Designing a nanobody against glutaredoxin

The target was glutaredoxin, a small redox protein: MFRIYGKEGCGSCQKLIMVMELLGKEYDYLILGDDFTEDEFEEKFPNKTLLPQVEYDGKYIGNGNETVQYLKEHRIF

The starting nanobody was: QVQLVESGGGLVQAGGSLRLSCAASGIPIIGASMAWYRQDPGKQRALVARISLLGITDYDDSVKGRFTISRDNAKNTVHLQMNSLKPEDTAVYYCNAIDPYKAVKYWGQGTQVTVSS

This is the structural model for those sequences.
Amino acid sequence: MFRIYGKEGCGSCQKLIMVMELLGKEYDYLILGDDFTEDEFEEKFPNKTLLPQVEYDGKYIGNGNETVQYLKEHRIF
Amino acid sequence: QVQLVESGGGLVQAGGSLRLSCAASGIPIIGASMAWYRQDPGKQRALVARISLLGITDYDDSVKGRFTISRDNAKNTVHLQMNSLKPEDTAVYYCNAIDPYKAVKYWGQGTQVTVSS
Repeated sequence: MFRIYGKEGCGSCQKLIMVMELLGKEYDYLILGDDFTEDEFEEKFPNKTLLPQVEYDGKYIGNGNETVQYLKEHRIF
Repeated sequence: QVQLVESGGGLVQAGGSLRLSCAASGIPIIGASMAWYRQDPGKQRALVARISLLGITDYDDSVKGRFTISRDNAKNTVHLQMNSLKPEDTAVYYCNAIDPYKAVKYWGQGTQVTVSS
């Protein structure tokens, strides 16, 4: 299952969520302030400043663009 | 102004069935990803079932074959049919909506499901 760590209204989050919906991928969308804190984000993703940050089954995939590229490379498009 | 209102929870004996309903207002569910989550005391909410924009369903392994998520776009309502209920299914169940165009999500207030042995 993909975990998407994002925030409300972020453009990269909108793009990634729509990609997940169109590909039928199982995901959980987590929102900064509602589901996790800035401290929790820094602990989980050291030195990462972009949103969203994405995990698959607990394994770090990358930010939004890197995740789209990951999906392309695994012939998921 | 988005509201999700759950109903259909209650007390039921093991092996019984319940049908949860989530009436949405302020958001058309045809344009949203809809889900049911559960929350146990002291734990984070956990995904139970999801239905995507395209109608693709996904279930937690513990409920596969027993629970069915569906939506009625005309009534703007999402359902969770819960069959063969077990005491382990006892939790507060929350309706969830994700609006992918805004990258936001909404929660209902929850409905208690209690399954007695």

The site covered a helical face of the target from Cys13 to Leu22, a strand from Tyr27 to Ile31, and nearby loops, and included several acidic residues. The binder's CDR3 lay near Gly9, Gln14 and Tyr29, while CDR1 and CDR2 gathered around Glu21. Numbering is sequential along each chain and follows no antibody scheme. Every structure and every effect on binding described here was a computational call, not a measurement. Each design was made from the baseline, meaning the best design so far, and compared with it.

The first replacement was Lys102Arg in CDR3, where the lysine made a main-chain hydrogen bond with the backbone of target Gly9. The prediction was that it might leave the binder about equally potent, so the baseline stood. Arginine kept that bond, and binder Ala103 came to rest against Gly9. A bond between backbones probably cared little which basic side chain was attached.

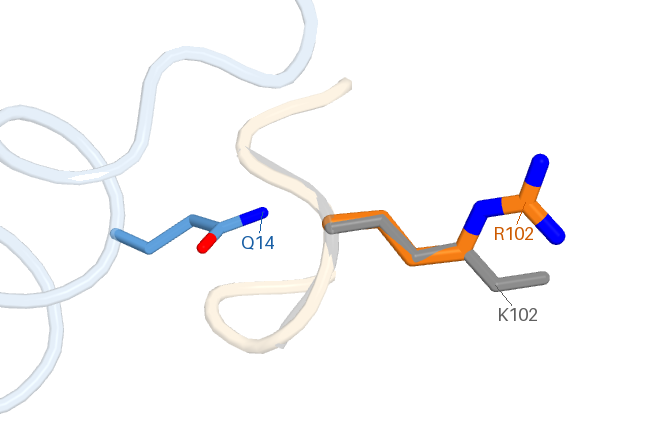
Lys102Arg near target Gln14, with the old side chain gray, the new one orange and target residues blue. These views use one predicted model apiece and draw its polar contacts as dashes; the discussion ignores those that don't recur across predictions.

Asp58His changed a CDR2 residue that lay against target Glu26, putting like charges close together. Under this replacement, predicted binding was better, and it entered the baseline. Histidine touched Lys25 and Glu26 and hydrogen-bonded to the backbone of Gly24. It likely helped by relieving repulsion while supplying a hydrogen-bond donor.

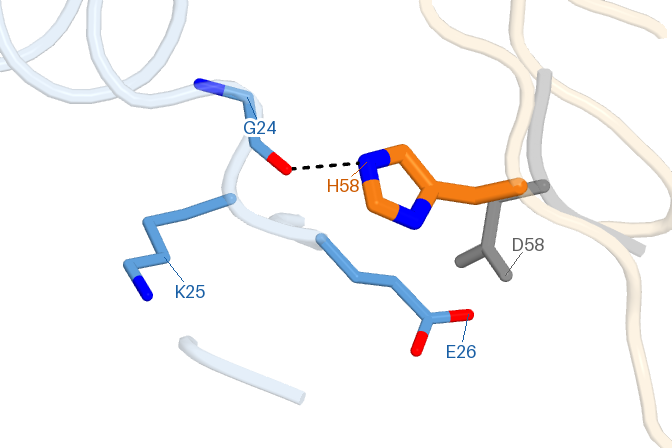
Asp58His with target Gly24, Lys25 and Glu26.

Ala103Asp altered a CDR3 alanine that nestled against target Cys13, Gln14 and Tyr29 and hydrogen-bonded through its backbone to Gly9 and Tyr29. The variant's modelled binding was judged far worse, and it was dropped. The complex could not be placed reliably, so there were no new contacts to read. Such an enclosed spot plausibly had neither room nor water for a carboxylate.

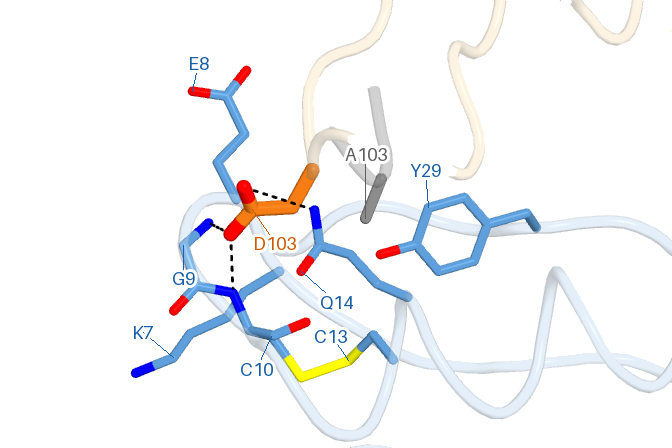
Ala103Asp with target Gly9, Cys13, Gln14 and Tyr29.

In CDR1, Ser33Lys replaced a serine hydrogen-bonded to target Glu21. In the prediction, this appeared to compromise binding, and serine stayed. Lysine formed salt bridges with Glu21 and Glu26, and binder Arg50 gained its own with Glu26 and Asp28. However, binder Tyr37 lost its bond to Asp28, while Leu53 and Leu54 came away from Met18 and Leu22. The long side chain seemed to buy its charge pairs at the expense of the surrounding fit.

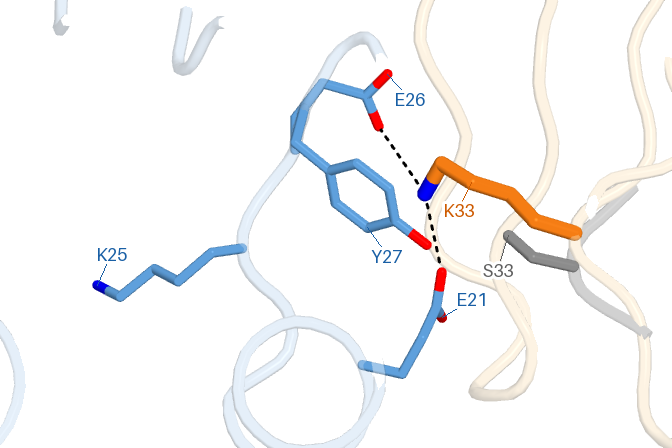
Ser33Lys with target Glu21, Lys25, Glu26 and Tyr27.

Val104Ala trimmed a CDR3 side chain resting against target Glu8. Owing to this replacement, the complex was predicted to strengthen, and alanine joined His58 in the baseline. It still touched Glu8, while binder Ala103 lost its backbone bond to Gly9. The contacts did not explain the gain, though removing valine's branch near the backbone may have eased the loop.

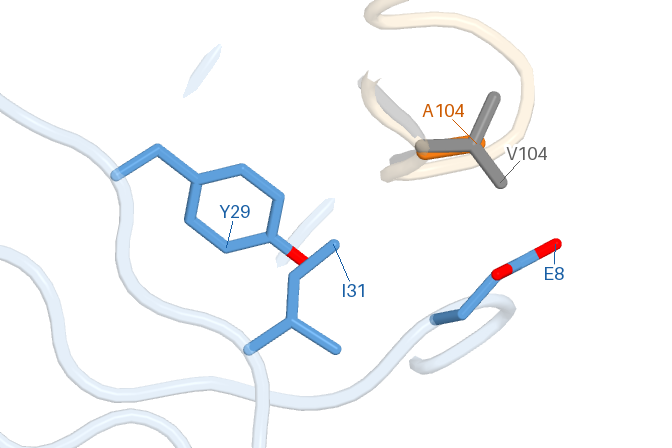
Val104Ala with target Glu8, Tyr29 and Ile31.

Ser52Leu enlarged a CDR2 residue that only grazed target Glu21. Modelling suggested it might render the binder more potent, and it was carried forward. Leucine settled against Glu21, Gly24 and Tyr27. Binder Ser33 also gained a hydrogen bond to Tyr27, and His58 one to the backbone of Glu26. The nonpolar side chain probably filled a space that serine had left open.

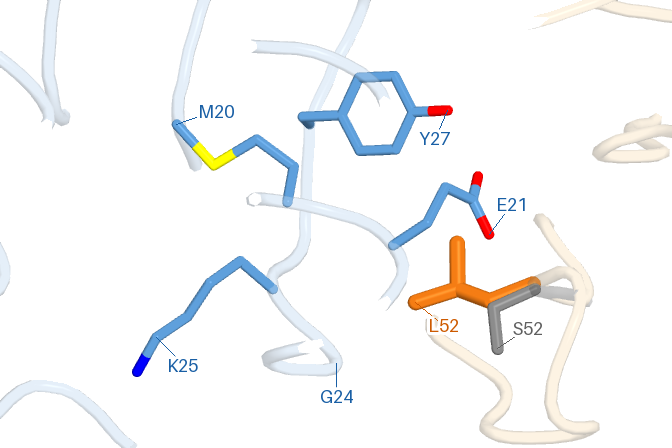
Ser52Leu with target Glu21, Gly24 and Tyr27.

Leu52Arg put a positive charge in place of that leucine, among target Glu21, Gly24 and Tyr27. Under it, computed binding was worse, and leucine stayed. Arginine hydrogen-bonded to the backbone of Lys25 but left Tyr27, and formed no salt bridge with Glu21. Binder Ser33 and Arg50 lost their bonds to Tyr27, as did Tyr37 to Asp28. The spot seemed to suit nonpolar contact better than charge.

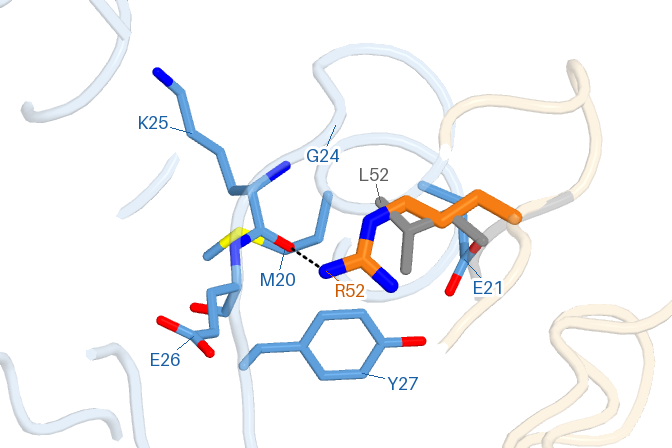
Leu52Arg with target Glu21, Gly24, Lys25 and Tyr27.

Ala104Tyr placed a ring where alanine touched target Glu8. Its predicted binding was judged about equivalent, so alanine remained. Tyrosine additionally reached Ile31 and hydrogen-bonded to Asp34, but binder Ile98 lost Tyr29 and Tyr101 lost Met18. Gains and losses may have cancelled. Since this large residue was tolerated, size alone was unlikely to explain alanine's advantage over valine.

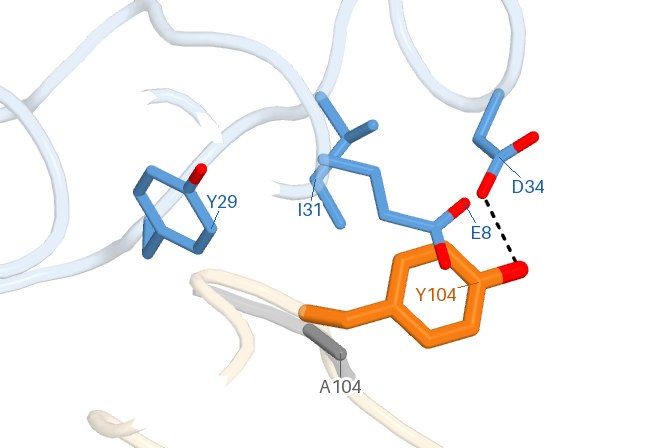
Ala104Tyr with target Glu8, Ile31 and Asp34.

Leu52Lys returned to the leucine lying against target Glu21, Gly24 and Tyr27. It appeared to compromise modelled binding and was not kept. Lysine touched Glu21 and Gly24 but missed Tyr27, to which binder Ser33 and Arg50 again lost their bonds. His58 traded its Gly24 bond for one to the Glu26 side chain. Like arginine, lysine seemed a poor substitute for leucine against the tyrosine ring.

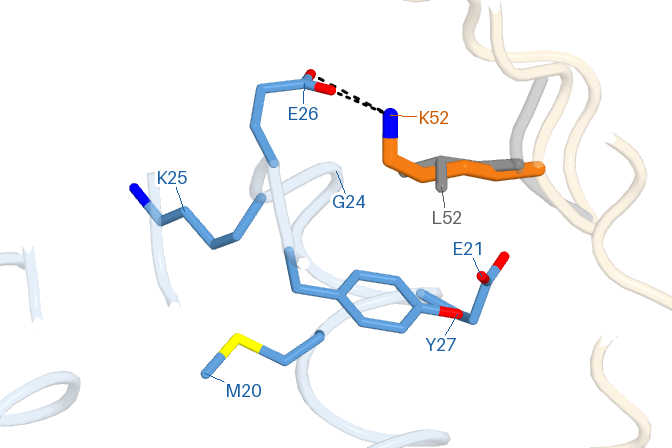
Leu52Lys with target Glu21, Gly24 and Tyr27.

Tyr101Ile changed a CDR3 residue whose backbone hydrogen-bonded to target Gln14 and whose side chain met Met18. The complex was predicted to hold about as before, leaving the baseline unchanged. Isoleucine kept the backbone bond and gave up Met18, suggesting that the ring's contact contributed little.

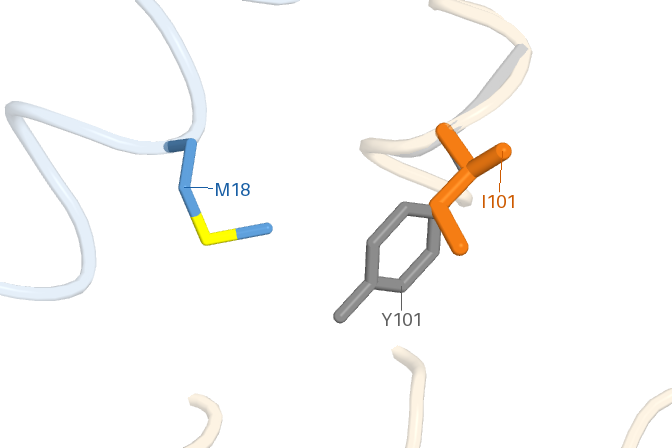
Tyr101Ile with target Met18.

Ser33Phe replaced the serine that now hydrogen-bonded to both target Glu21 and Tyr27. The prediction was that it might render the binder far less potent, and it was discarded. Phenylalanine pressed against Ile17, Met18 and Glu21 but could make neither bond. Binder Arg50 lost its bond to Tyr27, and Leu53 and Ile56 lost side-chain contact with Glu21 and Gly24. The ring probably wedged CDR2 away from the target.

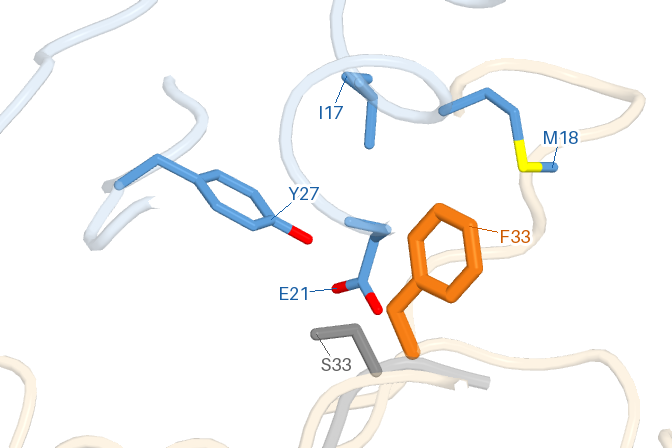
Ser33Phe with target Ile17, Met18, Glu21 and Tyr27.

Ser33Tyr exchanged the same serine, partner to target Glu21 and Tyr27, for a ring bearing a hydroxyl. Under it, predicted binding was far worse, so serine remained. No dependable arrangement of the complex emerged. A hydroxyl held so far from the backbone presumably could not stand in for serine's.

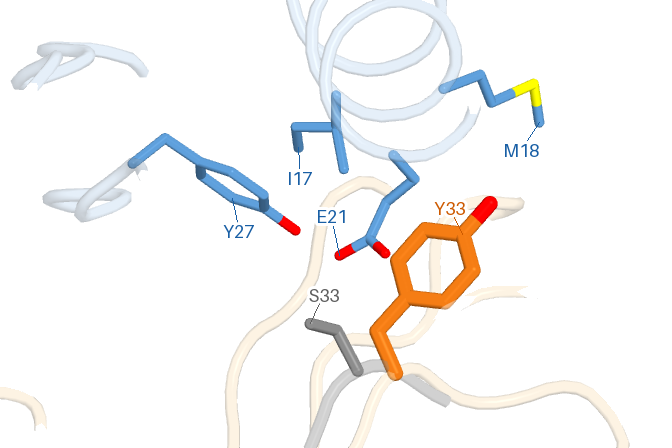
Ser33Tyr with target Ile17, Met18, Glu21 and Tyr27.

Leu53Gln altered a CDR2 leucine that lay against target Met18 and Glu21 and hydrogen-bonded to Glu21 through its backbone. The variant's computed binding was judged about equivalent, and leucine was retained. Glutamine preserved only the backbone bond, which hinted that the main chain mattered more here than the side chain.

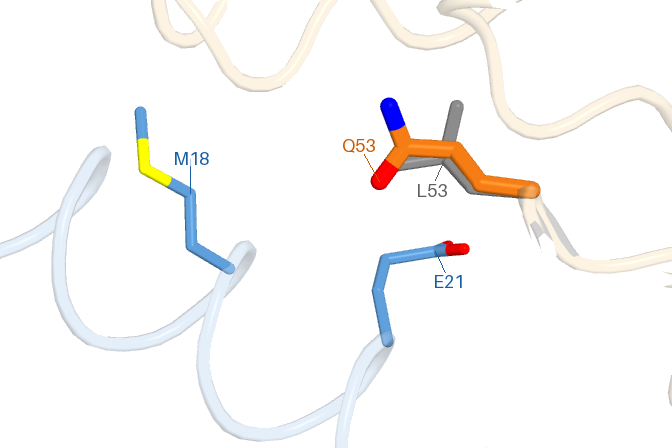
Leu53Gln with target Met18 and Glu21.

Tyr101Arg revisited the tyrosine that touched target Met18 and bonded through its backbone to Gln14. In the model it appeared neutral for binding, and the baseline stood. Like isoleucine, arginine lost Met18 and kept the Gln14 bond. That such different side chains fared alike again pointed to the backbone.

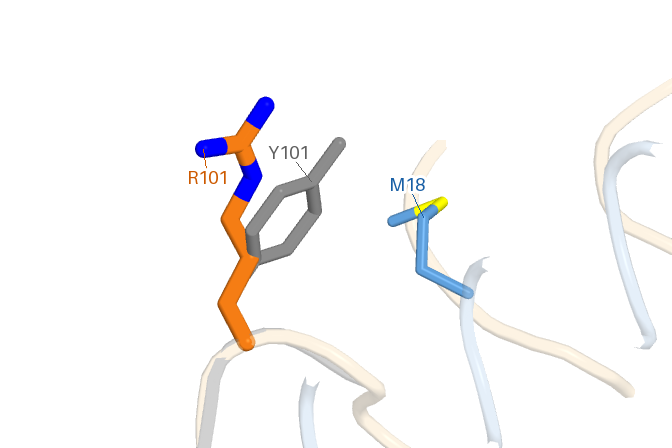
Tyr101Arg with target Met18.

Ser33Glu put an acid where serine hydrogen-bonded to target Glu21 and Tyr27. Owing to it, the complex was predicted to weaken greatly, and it was set aside. Glutamate still bonded to Tyr27 but sat close to the like charge of Glu21. Binder Tyr37 and His58 lost their bonds to Asp28 and the Glu26 backbone, and Lys105 came off Ile31. Repulsion likely compounded the extra bulk common to every replacement tried here.

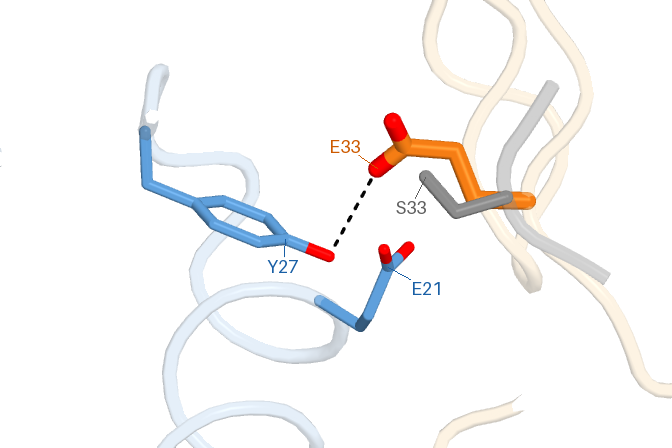
Ser33Glu with target Glu21 and Tyr27.

Leu52Tyr substituted an aromatic ring for the leucine against target Glu21, Gly24 and Tyr27. Modelling suggested it might leave the binder less potent, so leucine stayed. Tyrosine touched Glu21, Gly24 and Lys25 and bonded to the Lys25 backbone, but it too missed Tyr27. Binder Ser33 and Arg50 lost their Tyr27 bonds, and Ile56 left Gly24. Since an uncharged residue also fell short, shape seemed to matter beyond charge.

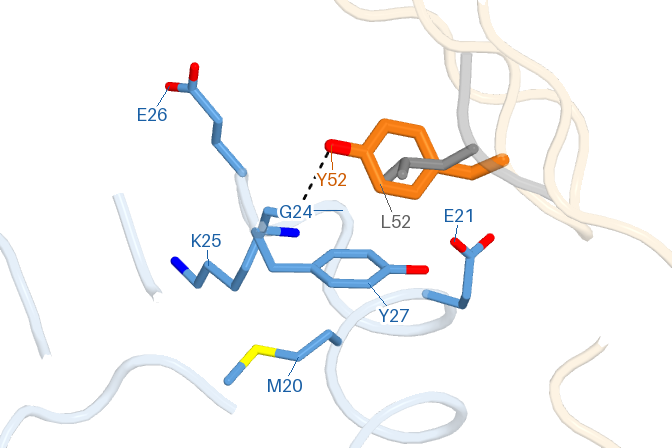
Leu52Tyr with target Glu21, Gly24, Lys25 and Tyr27.

Arg50Ser shortened a CDR2 residue that lay against target Tyr27 and hydrogen-bonded to its backbone. Under this replacement, predicted binding was essentially unaffected, and arginine remained. Serine made no lasting contact, binder Ser33 lost its Tyr27 bond, and binder Leu47 gained contact with Glu26. Those Tyr27 bonds thus looked dispensable, so the setbacks at position 52 may have owed more to losing leucine's own fit.

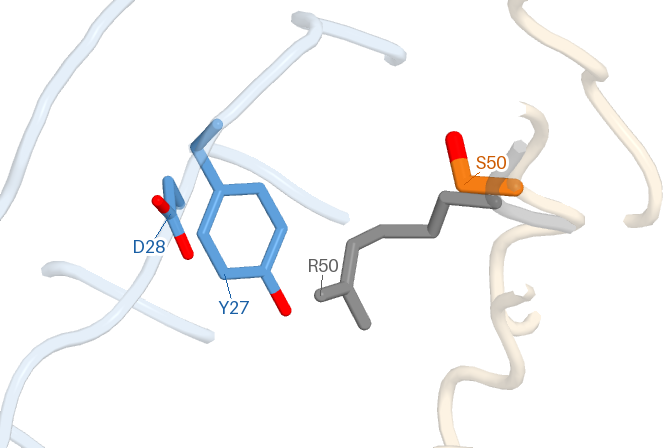
Arg50Ser with target Tyr27 and Asp28.

Leu54Val shortened a CDR2 side chain resting on target Leu22. Its modelled binding was judged about equivalent, and the baseline was kept. Valine only brushed Glu21 and Leu22, suggesting that this nonpolar contact carried little weight.

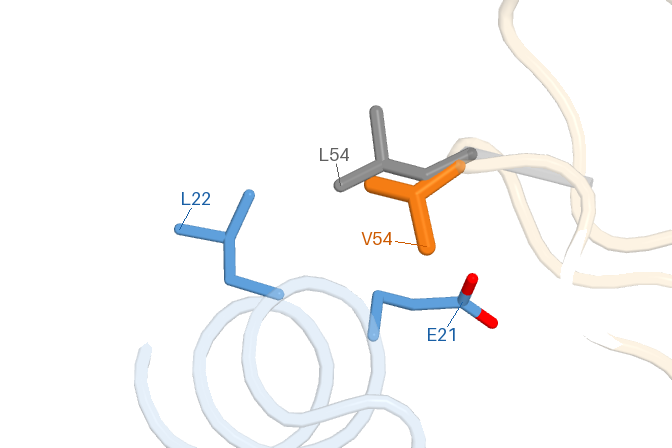
Leu54Val with target Glu21 and Leu22.

The best design overall was Ser52Leu/Asp58His/Val104Ala, with a confidently modelled interface and far better predicted binding than the start. Its sequence was: QVQLVESGGGLVQAGGSLRLSCAASGIPIIGASMAWYRQDPGKQRALVARILLLGITHYDDSVKGRFTISRDNAKNTVHLQMNSLKPEDTAVYYCNAIDPYKAAKYWGQGTQVTVSS

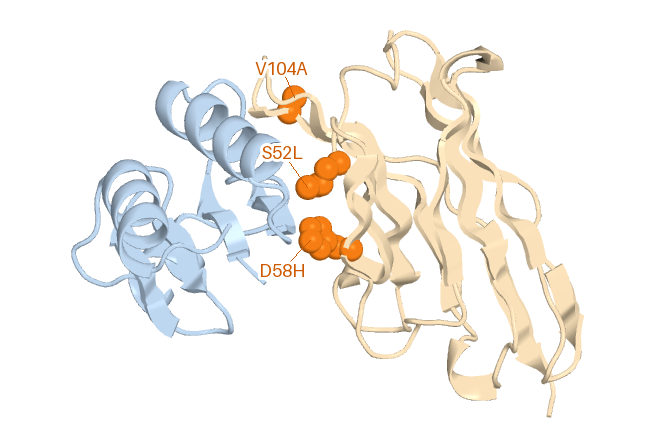
The final complex, with the target pale blue, the binder pale orange and the side chains that differ from the start as orange spheres.

The predictions favored close fit around target Glu21 and Tyr27 over added positive charge, despite the acidic site. At binder position 33 they favored a small serine able to hydrogen-bond to Glu21, and at 52 a medium-sized nonpolar leucine reaching Tyr27. At 58, histidine was preferred to an acid facing Glu26. In CDR3 they favored alanine over aspartate at 103, against Cys13, Gln14 and Tyr29, and alanine over valine at 104, where tyrosine was also tolerated.

Binder positions 53, 101 and 102 seemed to contribute mainly through their backbones, and 50 and 54 accepted smaller residues. Tyr37, Ile98, Pro100 and Lys105, the last paired with target Asp35, also lined the interface but were never varied. The things to avoid, by these predictions, were bulk or charge at 33, long basic or aromatic side chains at 52, and acids at 58 and 103.